Changing a nanobody against excinuclease ABC subunit C

The target is bacterial excinuclease ABC subunit C, or possibly one domain of it.

Target sequence: MFHVYLLRSCIHPQMTYIGFTTKDVSKRIAEHNRKLTKTTAPHIPWKVEVVVSFADRKRAEDFEYYLKAGSGYVFAKRHFWSENPGPTKLAK

Starting nanobody, numbered sequentially along the chain: QVQLQESGGGLVQAGGSLRLSCAASGRIFSDSLMGWFRQAPGKEREFVAAVYWIDGRTYYADSVKGRFTISRDNAKNTVFLQMNSLKPEDTAVYYCAGVDLGRTSRGSGIWEYWGKGTQVTVSS

Computed backbone of the complex, before any changes:
Amino acid sequence: MFHVYLLRSCIHPQMTYIGFTTKDVSKRIAEHNRKLTKTTAPHIPWKVEVVVSFADRKRAEDFEYYLKAGSGYVFAKRHFWSENPGPTKLAK
Amino acid sequence: QVQLQESGGGLVQAGGSLRLSCAASGRIFSDSLMGWFRQAPGKEREFVAAVYWIDGRTYYADSVKGRFTISRDNAKNTVFLQMNSLKPEDTAVYYCAGVDLGRTSRGSGIWEYWGKGTQVTVSS
């Protein structure tokens, strides 16, 4: 399986990251949170918000590219990303 | 299914210290982040500090760096916030919160578990 994953910074919640992996997603997130990826290291820790898994590598790579480009960026903001670090009102 | 319970809040004079505790019931996964938020009346909830559960790495808001220290005790399932050099501006309800970093969650926010809060009041 080929995974496109969407991360949100727990501390800087405006910061997002879109990545691709063939590994277990939770292990890949742990690598990001150990500063093993230069582009994500400044905004650790990261929480995975969305995972989309494909049987076909080309389909996954095309989707990752789409999400990083113009209309795909708008699509992700509209349909994938949450707006808050947590609930704005407390559960009763 | 983690439940969080804060304690240690209270009234303190400016310049004083308090130590908050957050006891977790239930399992905290090794790749979890635990932390503290605070909310003053009429203001939005803001991040204070966080600690990575497995290795103890810490993160702080700029407003509390050098004054607050977060820590955890894995054996006791407990997170602490040592607050020194307290200012009236630190007056707020302090909430413990937690998140499993490697799994998606059900809900509309990043942080998954929340305590009920403990009041900290710093008098001048």

All structures were modelled and all binding outcomes computed from them, not measured.

The first candidate had phenylalanine in place of the binder's Tyr59 (CDR2) and arginine in place of Ser105 (CDR3). Tyr59 lay against the target's Ile11, Ile44 and Pro45, while Ser105 grazed its Lys47. Predicted binding stayed about the same, so the starting design remained the incumbent. Phe59 kept those nonpolar neighbors, suggesting that the hydroxyl was dispensable, and Arg105 merely grazed Lys47 too.

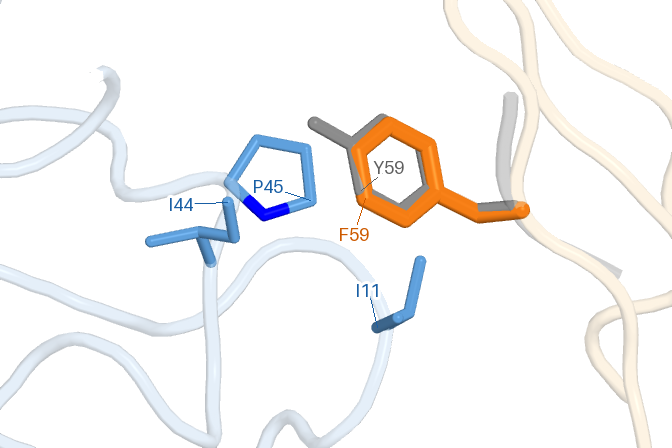
Phenylalanine in place of Tyr59 beside the target's Ile11, Ile44 and Pro45, with the old side chain gray, the new one orange and target residues blue. These views use one predicted model apiece and draw its polar contacts as dashes; the text follows the consensus of the predictions, so the two can differ.

Next came serine in place of Arg103 and threonine in place of Ser105, both in CDR3. Arg103's backbone had hydrogen-bonded to the target's Lys47, which Ser105 brushed. The predicted advantage went to the incumbent by a wide margin. The candidate could not be placed reliably on the target, leaving no contacts to explain the loss.

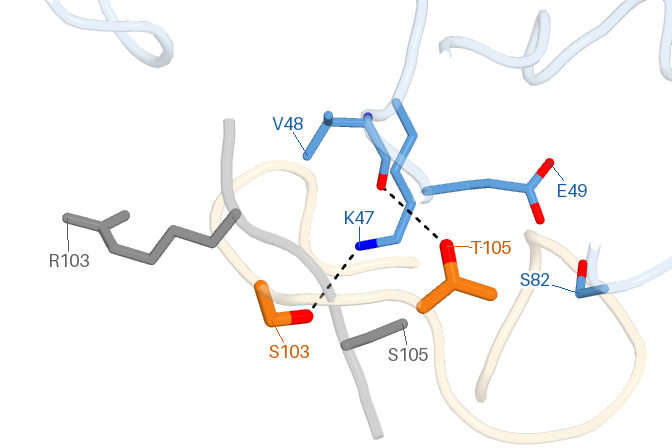
Serine in place of Arg103 and threonine in place of Ser105, near the target's Lys47, Val48, Glu49 and Ser82.

Another candidate carried methionine in place of Arg57 (CDR2) and valine in place of Arg103. Arg57 had hydrogen-bonded to the backbone of the target's Asn33, and Arg103 to its Lys47. The modelled effect on binding was strongly detrimental. Again no dependable complex emerged. Methionine cannot donate arginine's side-chain hydrogen bond, but either change could have been responsible.

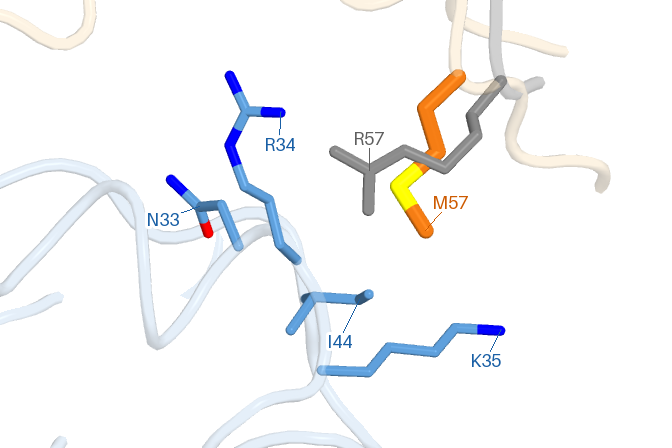
Methionine in place of Arg57, near the target's Asn33, Arg34, Lys35 and Ile44.

Asparagine in place of Ser105 was then paired with valine in place of Ile110, also in CDR3. Ser105 touched little, but Ile110 nestled among the target's Arg8, Cys10, Pro13, Lys47, Asn84 and Pro85, with a backbone hydrogen bond to Asn84. All told, this candidate was predicted to bind more weakly. Its placement was uncertain, so it is only a guess that the shorter valine filled the site less well.

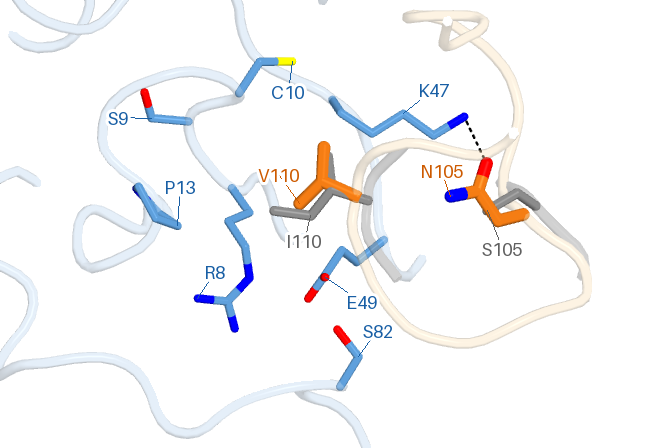
Valine in place of Ile110 and asparagine in place of Ser105, with target residues including Arg8, Cys10, Pro13 and Lys47.

The next changes were leucine in place of Tyr52 (CDR2) and tyrosine in place of Gly102 (CDR3). Tyr52 had skimmed the target's Asn33, and Gly102 its Ser26 and Val48. Given these changes, the binder was expected to bind better, and it became the incumbent. Tyr102 rested against Ser26, Ile29 and Ala30 on a target helix and hydrogen-bonded to Asn33, while Leu52 made no lasting contact. A ring covering helix surface that glycine had left bare probably outweighed a few contacts lost elsewhere, although the changes were not tested separately.

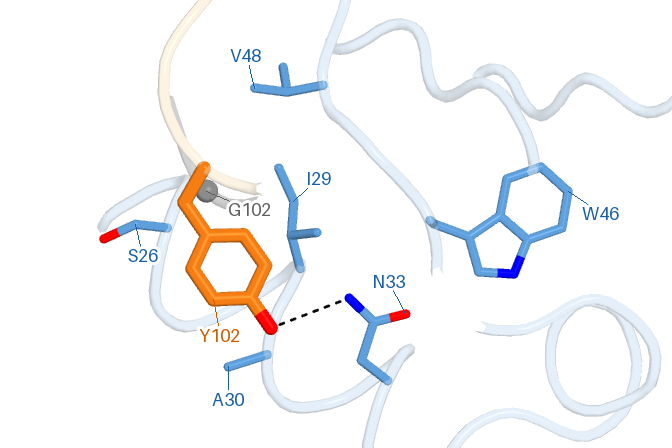
Tyrosine in place of Gly102, with target residues including Ser26, Ile29, Ala30 and Asn33.

Serine in place of Arg103 returned, now with threonine in place of Ile110. In the incumbent, Arg103's backbone bonded to the target's Lys47, and Ile110 touched its Arg8, Pro13 and Glu83. Predicted binding went down. Ser103 preserved the backbone bond, but Thr110 contacted Cys10 and Lys47 instead of isoleucine's partners. A smaller, more polar side chain may have suited that site poorly, though losing the arginine could also have mattered.

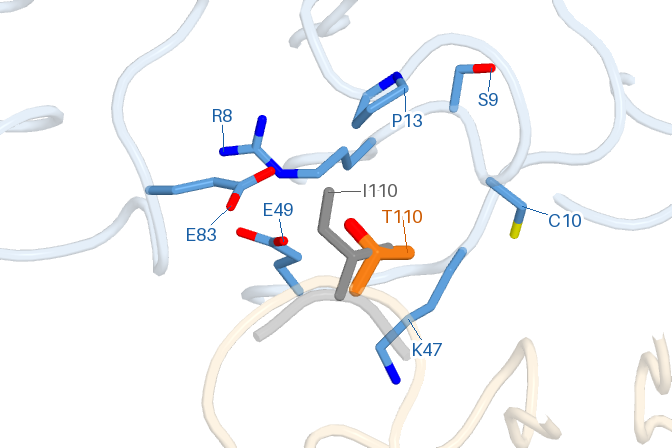
Threonine in place of Ile110, with target residues including Arg8, Cys10, Pro13, Lys47 and Glu83.

The following candidate combined phenylalanine in place of Tyr59 with proline in place of Thr104 (CDR3). Tyr59 covered the target's Ile11, Ile44 and Pro45, and Thr104 lightly met its Val48, Glu49 and Val50. The predicted advantage went to the candidate, making it the incumbent. Phe59 held the same patch, Pro104 made only glancing contacts, and the binder's Leu52 now reached Pro45. The contacts explain little, but proline may have stiffened CDR3 in a useful shape.

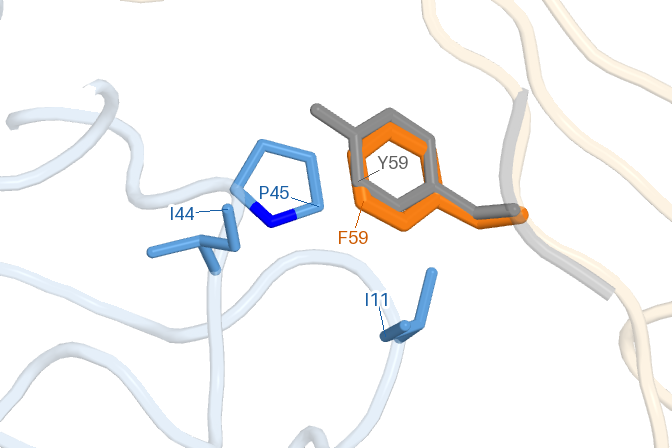
Phenylalanine in place of Tyr59, beside the target's Ile11, Ile44 and Pro45.

Three changes followed: tyrosine in place of Phe59, serine in place of Tyr102 and arginine in place of Ser108 (CDR3). Phe59 sat on the target's nonpolar patch, Tyr102 on its helix, and Ser108 just reached its Ser82. The computed effect on binding was very unfavorable. The binder shifted, Tyr59 kept the patch, and Ser102 only brushed Ser26. Arg108 formed a salt bridge to the target's Glu83, which apparently could not make up for the lost helix contacts.

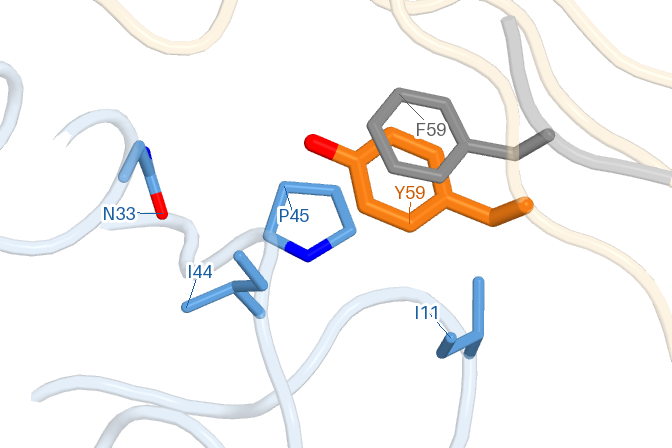
Tyrosine in place of Phe59, near the target's Ile11, Asn33, Ile44 and Pro45.

Tyrosine in place of Phe59 was next joined by tyrosine in place of Pro104. Phe59 touched the target's Ile11, Ile44 and Pro45, and Pro104 skimmed its Val48, Glu49 and Val51. Overall, the candidate was predicted to bind far more weakly. Tyr59 kept its neighbors and Tyr104 pressed against both valines, though the binder's Leu52 lost Pro45. These contacts hardly account for so large a drop; perhaps proline's hold on the loop mattered more than added surface.

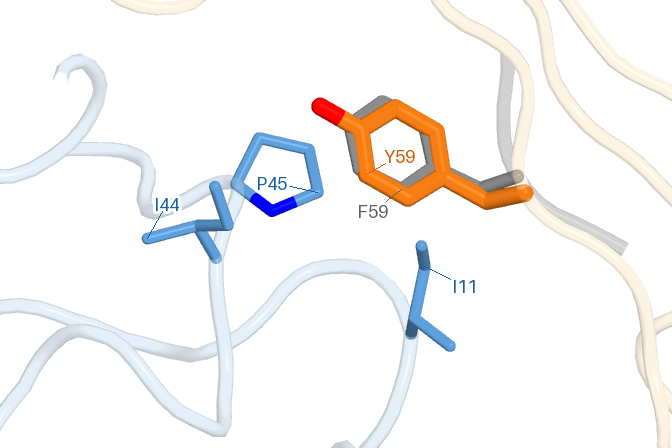
Tyrosine in place of Phe59, beside the target's Ile11, Ile44 and Pro45.

Then came valine in place of Leu33 (CDR1), tyrosine in place of Phe59 and glycine in place of Ser105. Leu33 touched the target's Cys10 and Pro45, Phe59 held its usual patch, and Ser105 by now hydrogen-bonded to Lys47 and to the backbone of Glu49. With these changes the binder was expected to bind worse. Tyr59 kept its contacts, but Val33 no longer reached Cys10 and Gly105 lost both hydrogen bonds. Either shortening could have loosened the fit.

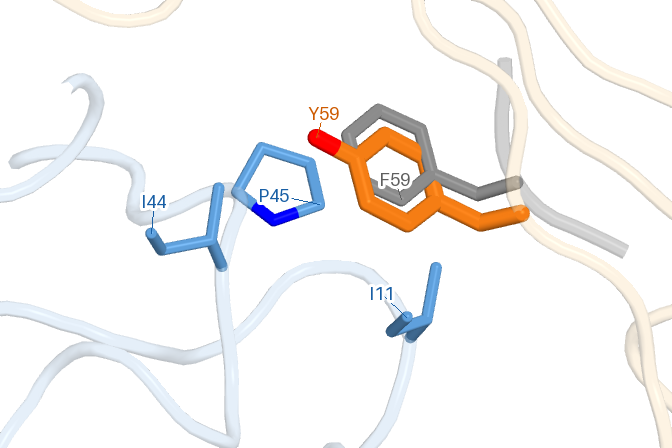
Tyrosine in place of Phe59, with the target's Ile11, Ile44 and Pro45.

Another candidate had phenylalanine in place of Leu101 (CDR3) and alanine in place of Tyr102. Leu101 leaned on the target's Lys47 and paired backbones with its Val48, while Tyr102 covered the helix. Predicted binding fell sharply. The binder moved, Phe101 lost the backbone bond, and Ala102 scarcely reached the target. Two neighboring anchors seem to have failed together.

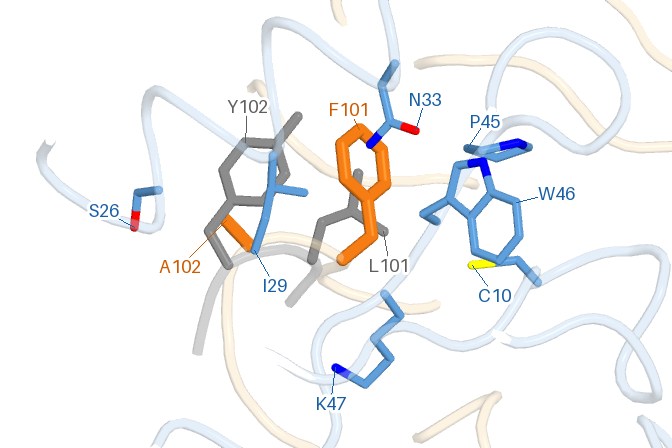
Phenylalanine in place of Leu101 and alanine in place of Tyr102, with target residues including Ser26, Ile29, Asn33 and Lys47.

Phenylalanine in place of Leu101 was also tried with isoleucine in place of Pro104. Leu101 engaged the target's Lys47 and Val48, and Pro104 lay lightly along the same strand. The incumbent held a large predicted advantage. Phe101 kept the backbone bond but turned to Cys10 and Pro45, and Ile104 had no consistent contact. The binder's Tyr102 lost Ala30 and its bond to Asn33, suggesting that the bulkier residues disturbed the loop around it.

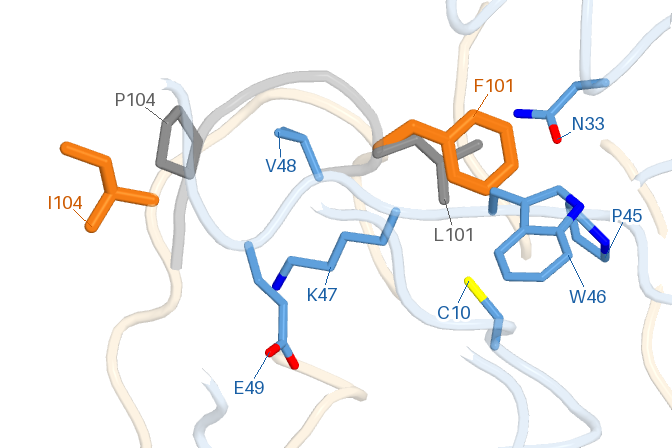
Phenylalanine in place of Leu101 and isoleucine in place of Pro104, with target residues including Cys10, Pro45, Lys47 and Val48.

The next candidate altered CDR3 with glutamate in place of Asp100, arginine in place of Ser105 and proline in place of Ser108. Asp100 had grazed the target's Lys47, Ser105 had bonded to its Lys47 and Glu49, and Ser108 had brushed its Ser82. The modelled effect on binding was favorable, and this became the incumbent. Glu100's backbone bonded to Lys47, while Pro108 touched little. Arg105 paired backbones with Val48 and Glu49, formed a salt bridge to Glu49, lay against Ser82 and hydrogen-bonded to Phe80's backbone. That network plausibly contributed, though no change was isolated. The same arginine had found little in the first candidate, so it may have needed the reshaped loop.

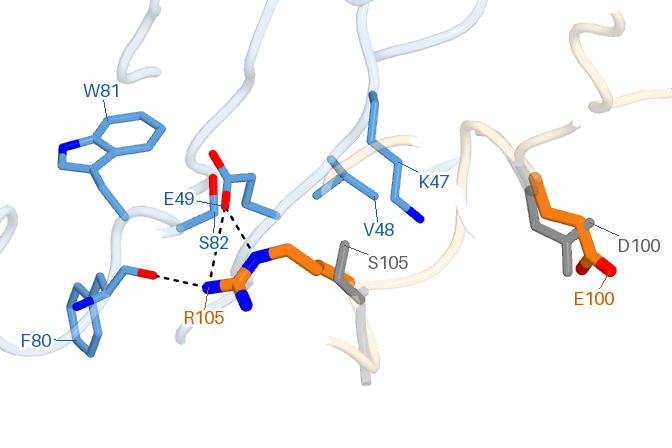
Arginine in place of Ser105 and glutamate in place of Asp100, with target residues including Lys47, Val48, Glu49, Phe80 and Ser82.

Leucine in place of Tyr102 then accompanied glutamate in place of Ile110. Tyr102 spanned the target's helix, and Ile110 now contacted its Arg8, Lys47, Glu49 and Pro85. On balance, the candidate was predicted to bind much more weakly. Leu102 kept only Ile29, Glu110 hardly met Lys47, and the binder shifted, losing several backbone bonds to the strand. Leucine lacks tyrosine's reach and hydroxyl, and glutamate's charge was probably a poor substitute for nonpolar bulk.

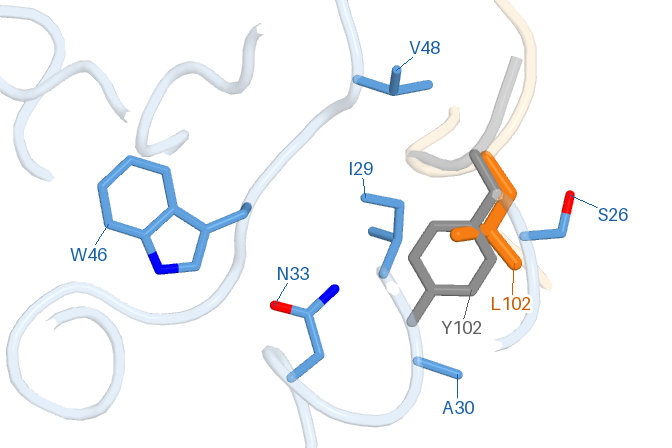
Leucine in place of Tyr102, with target residues including Ser26, Ile29, Ala30 and Asn33.

A further candidate had aspartate in place of Phe59, glutamate in place of Leu101 and serine in place of Gly109 (CDR3). Phe59 covered the target's Ile11, Ile44 and Pro45, Leu101 engaged its Lys47 and Val48, and Gly109 skimmed its Asn84. So changed, the binder was expected to bind far worse. No trustworthy arrangement was found. Burying charges where nonpolar side chains had sat is usually costly and may explain this.

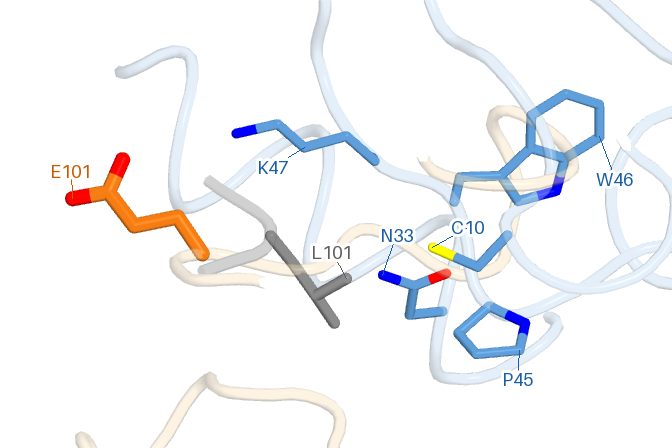
Glutamate in place of Leu101, overlaid on the incumbent's pose, near the target's Cys10, Asn33, Pro45, Trp46 and Lys47.

Asparagine in place of Leu101 was combined with alanine in place of Tyr102. The old residues had held the target's strand and helix, respectively. Predicted binding dropped steeply. Asn101 retained the backbone bond to Val48 but lost contact with Lys47, and Ala102 touched only Ser26. Backbone pairing apparently was not enough without the larger side chains.

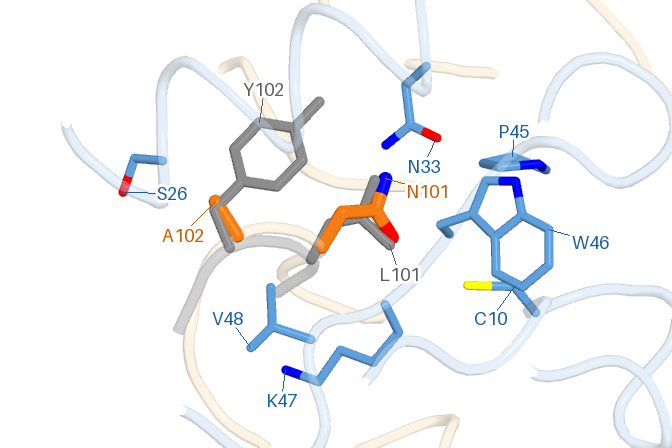
Asparagine in place of Leu101 and alanine in place of Tyr102, with target residues including Ser26, Asn33, Lys47 and Val48.

The best design overall carried Leu52, Phe59, Glu100, Tyr102, Pro104, Arg105 and Pro108. It was predicted to bind far better than the start, with a confidently modelled interface.

Final sequence: QVQLQESGGGLVQAGGSLRLSCAASGRIFSDSLMGWFRQAPGKEREFVAAVLWIDGRTFYADSVKGRFTISRDNAKNTVFLQMNSLKPEDTAVYYCAGVELYRPRRGPGIWEYWGKGTQVTVSS

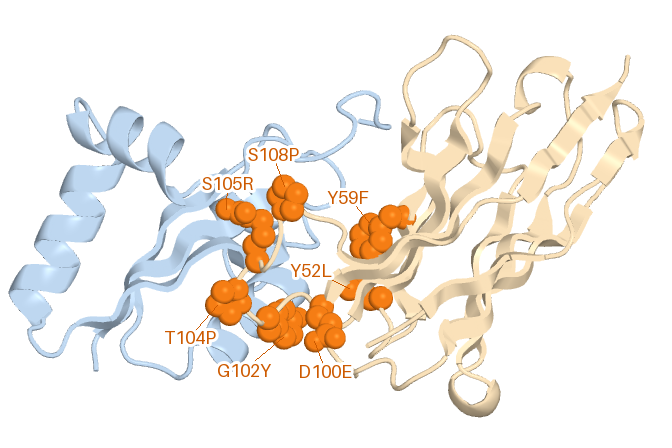
The final complex, with the target pale blue, the binder pale orange and side chains that differ from the start as orange spheres.

The predictions favor a binder whose CDR3 backbone hydrogen-bonds along the target's Lys47, Val48 and Glu49. Around that strand they favor leucine at binder position 101, tyrosine at 102 to cover the helix and bond to Asn33, proline at 104, arginine at 105 to meet Glu49, and isoleucine at 110. The target's Cys10, Ile11, Ile44 and Pro45 suit nonpolar partners such as the binder's Leu33, Leu52 and Phe59. The binder's Trp111 on Cys10 and Glu112 salt bridge to Lys47 also belong to the final interface, though neither was varied.

The predictions argue against shrinking positions 102 or 110, putting acidic residues at 59, 101 or 110, adding bulk at 101 or 104, and replacing Arg57 or Arg103. Because every candidate combined changes, these preferences remain inferences about individual positions.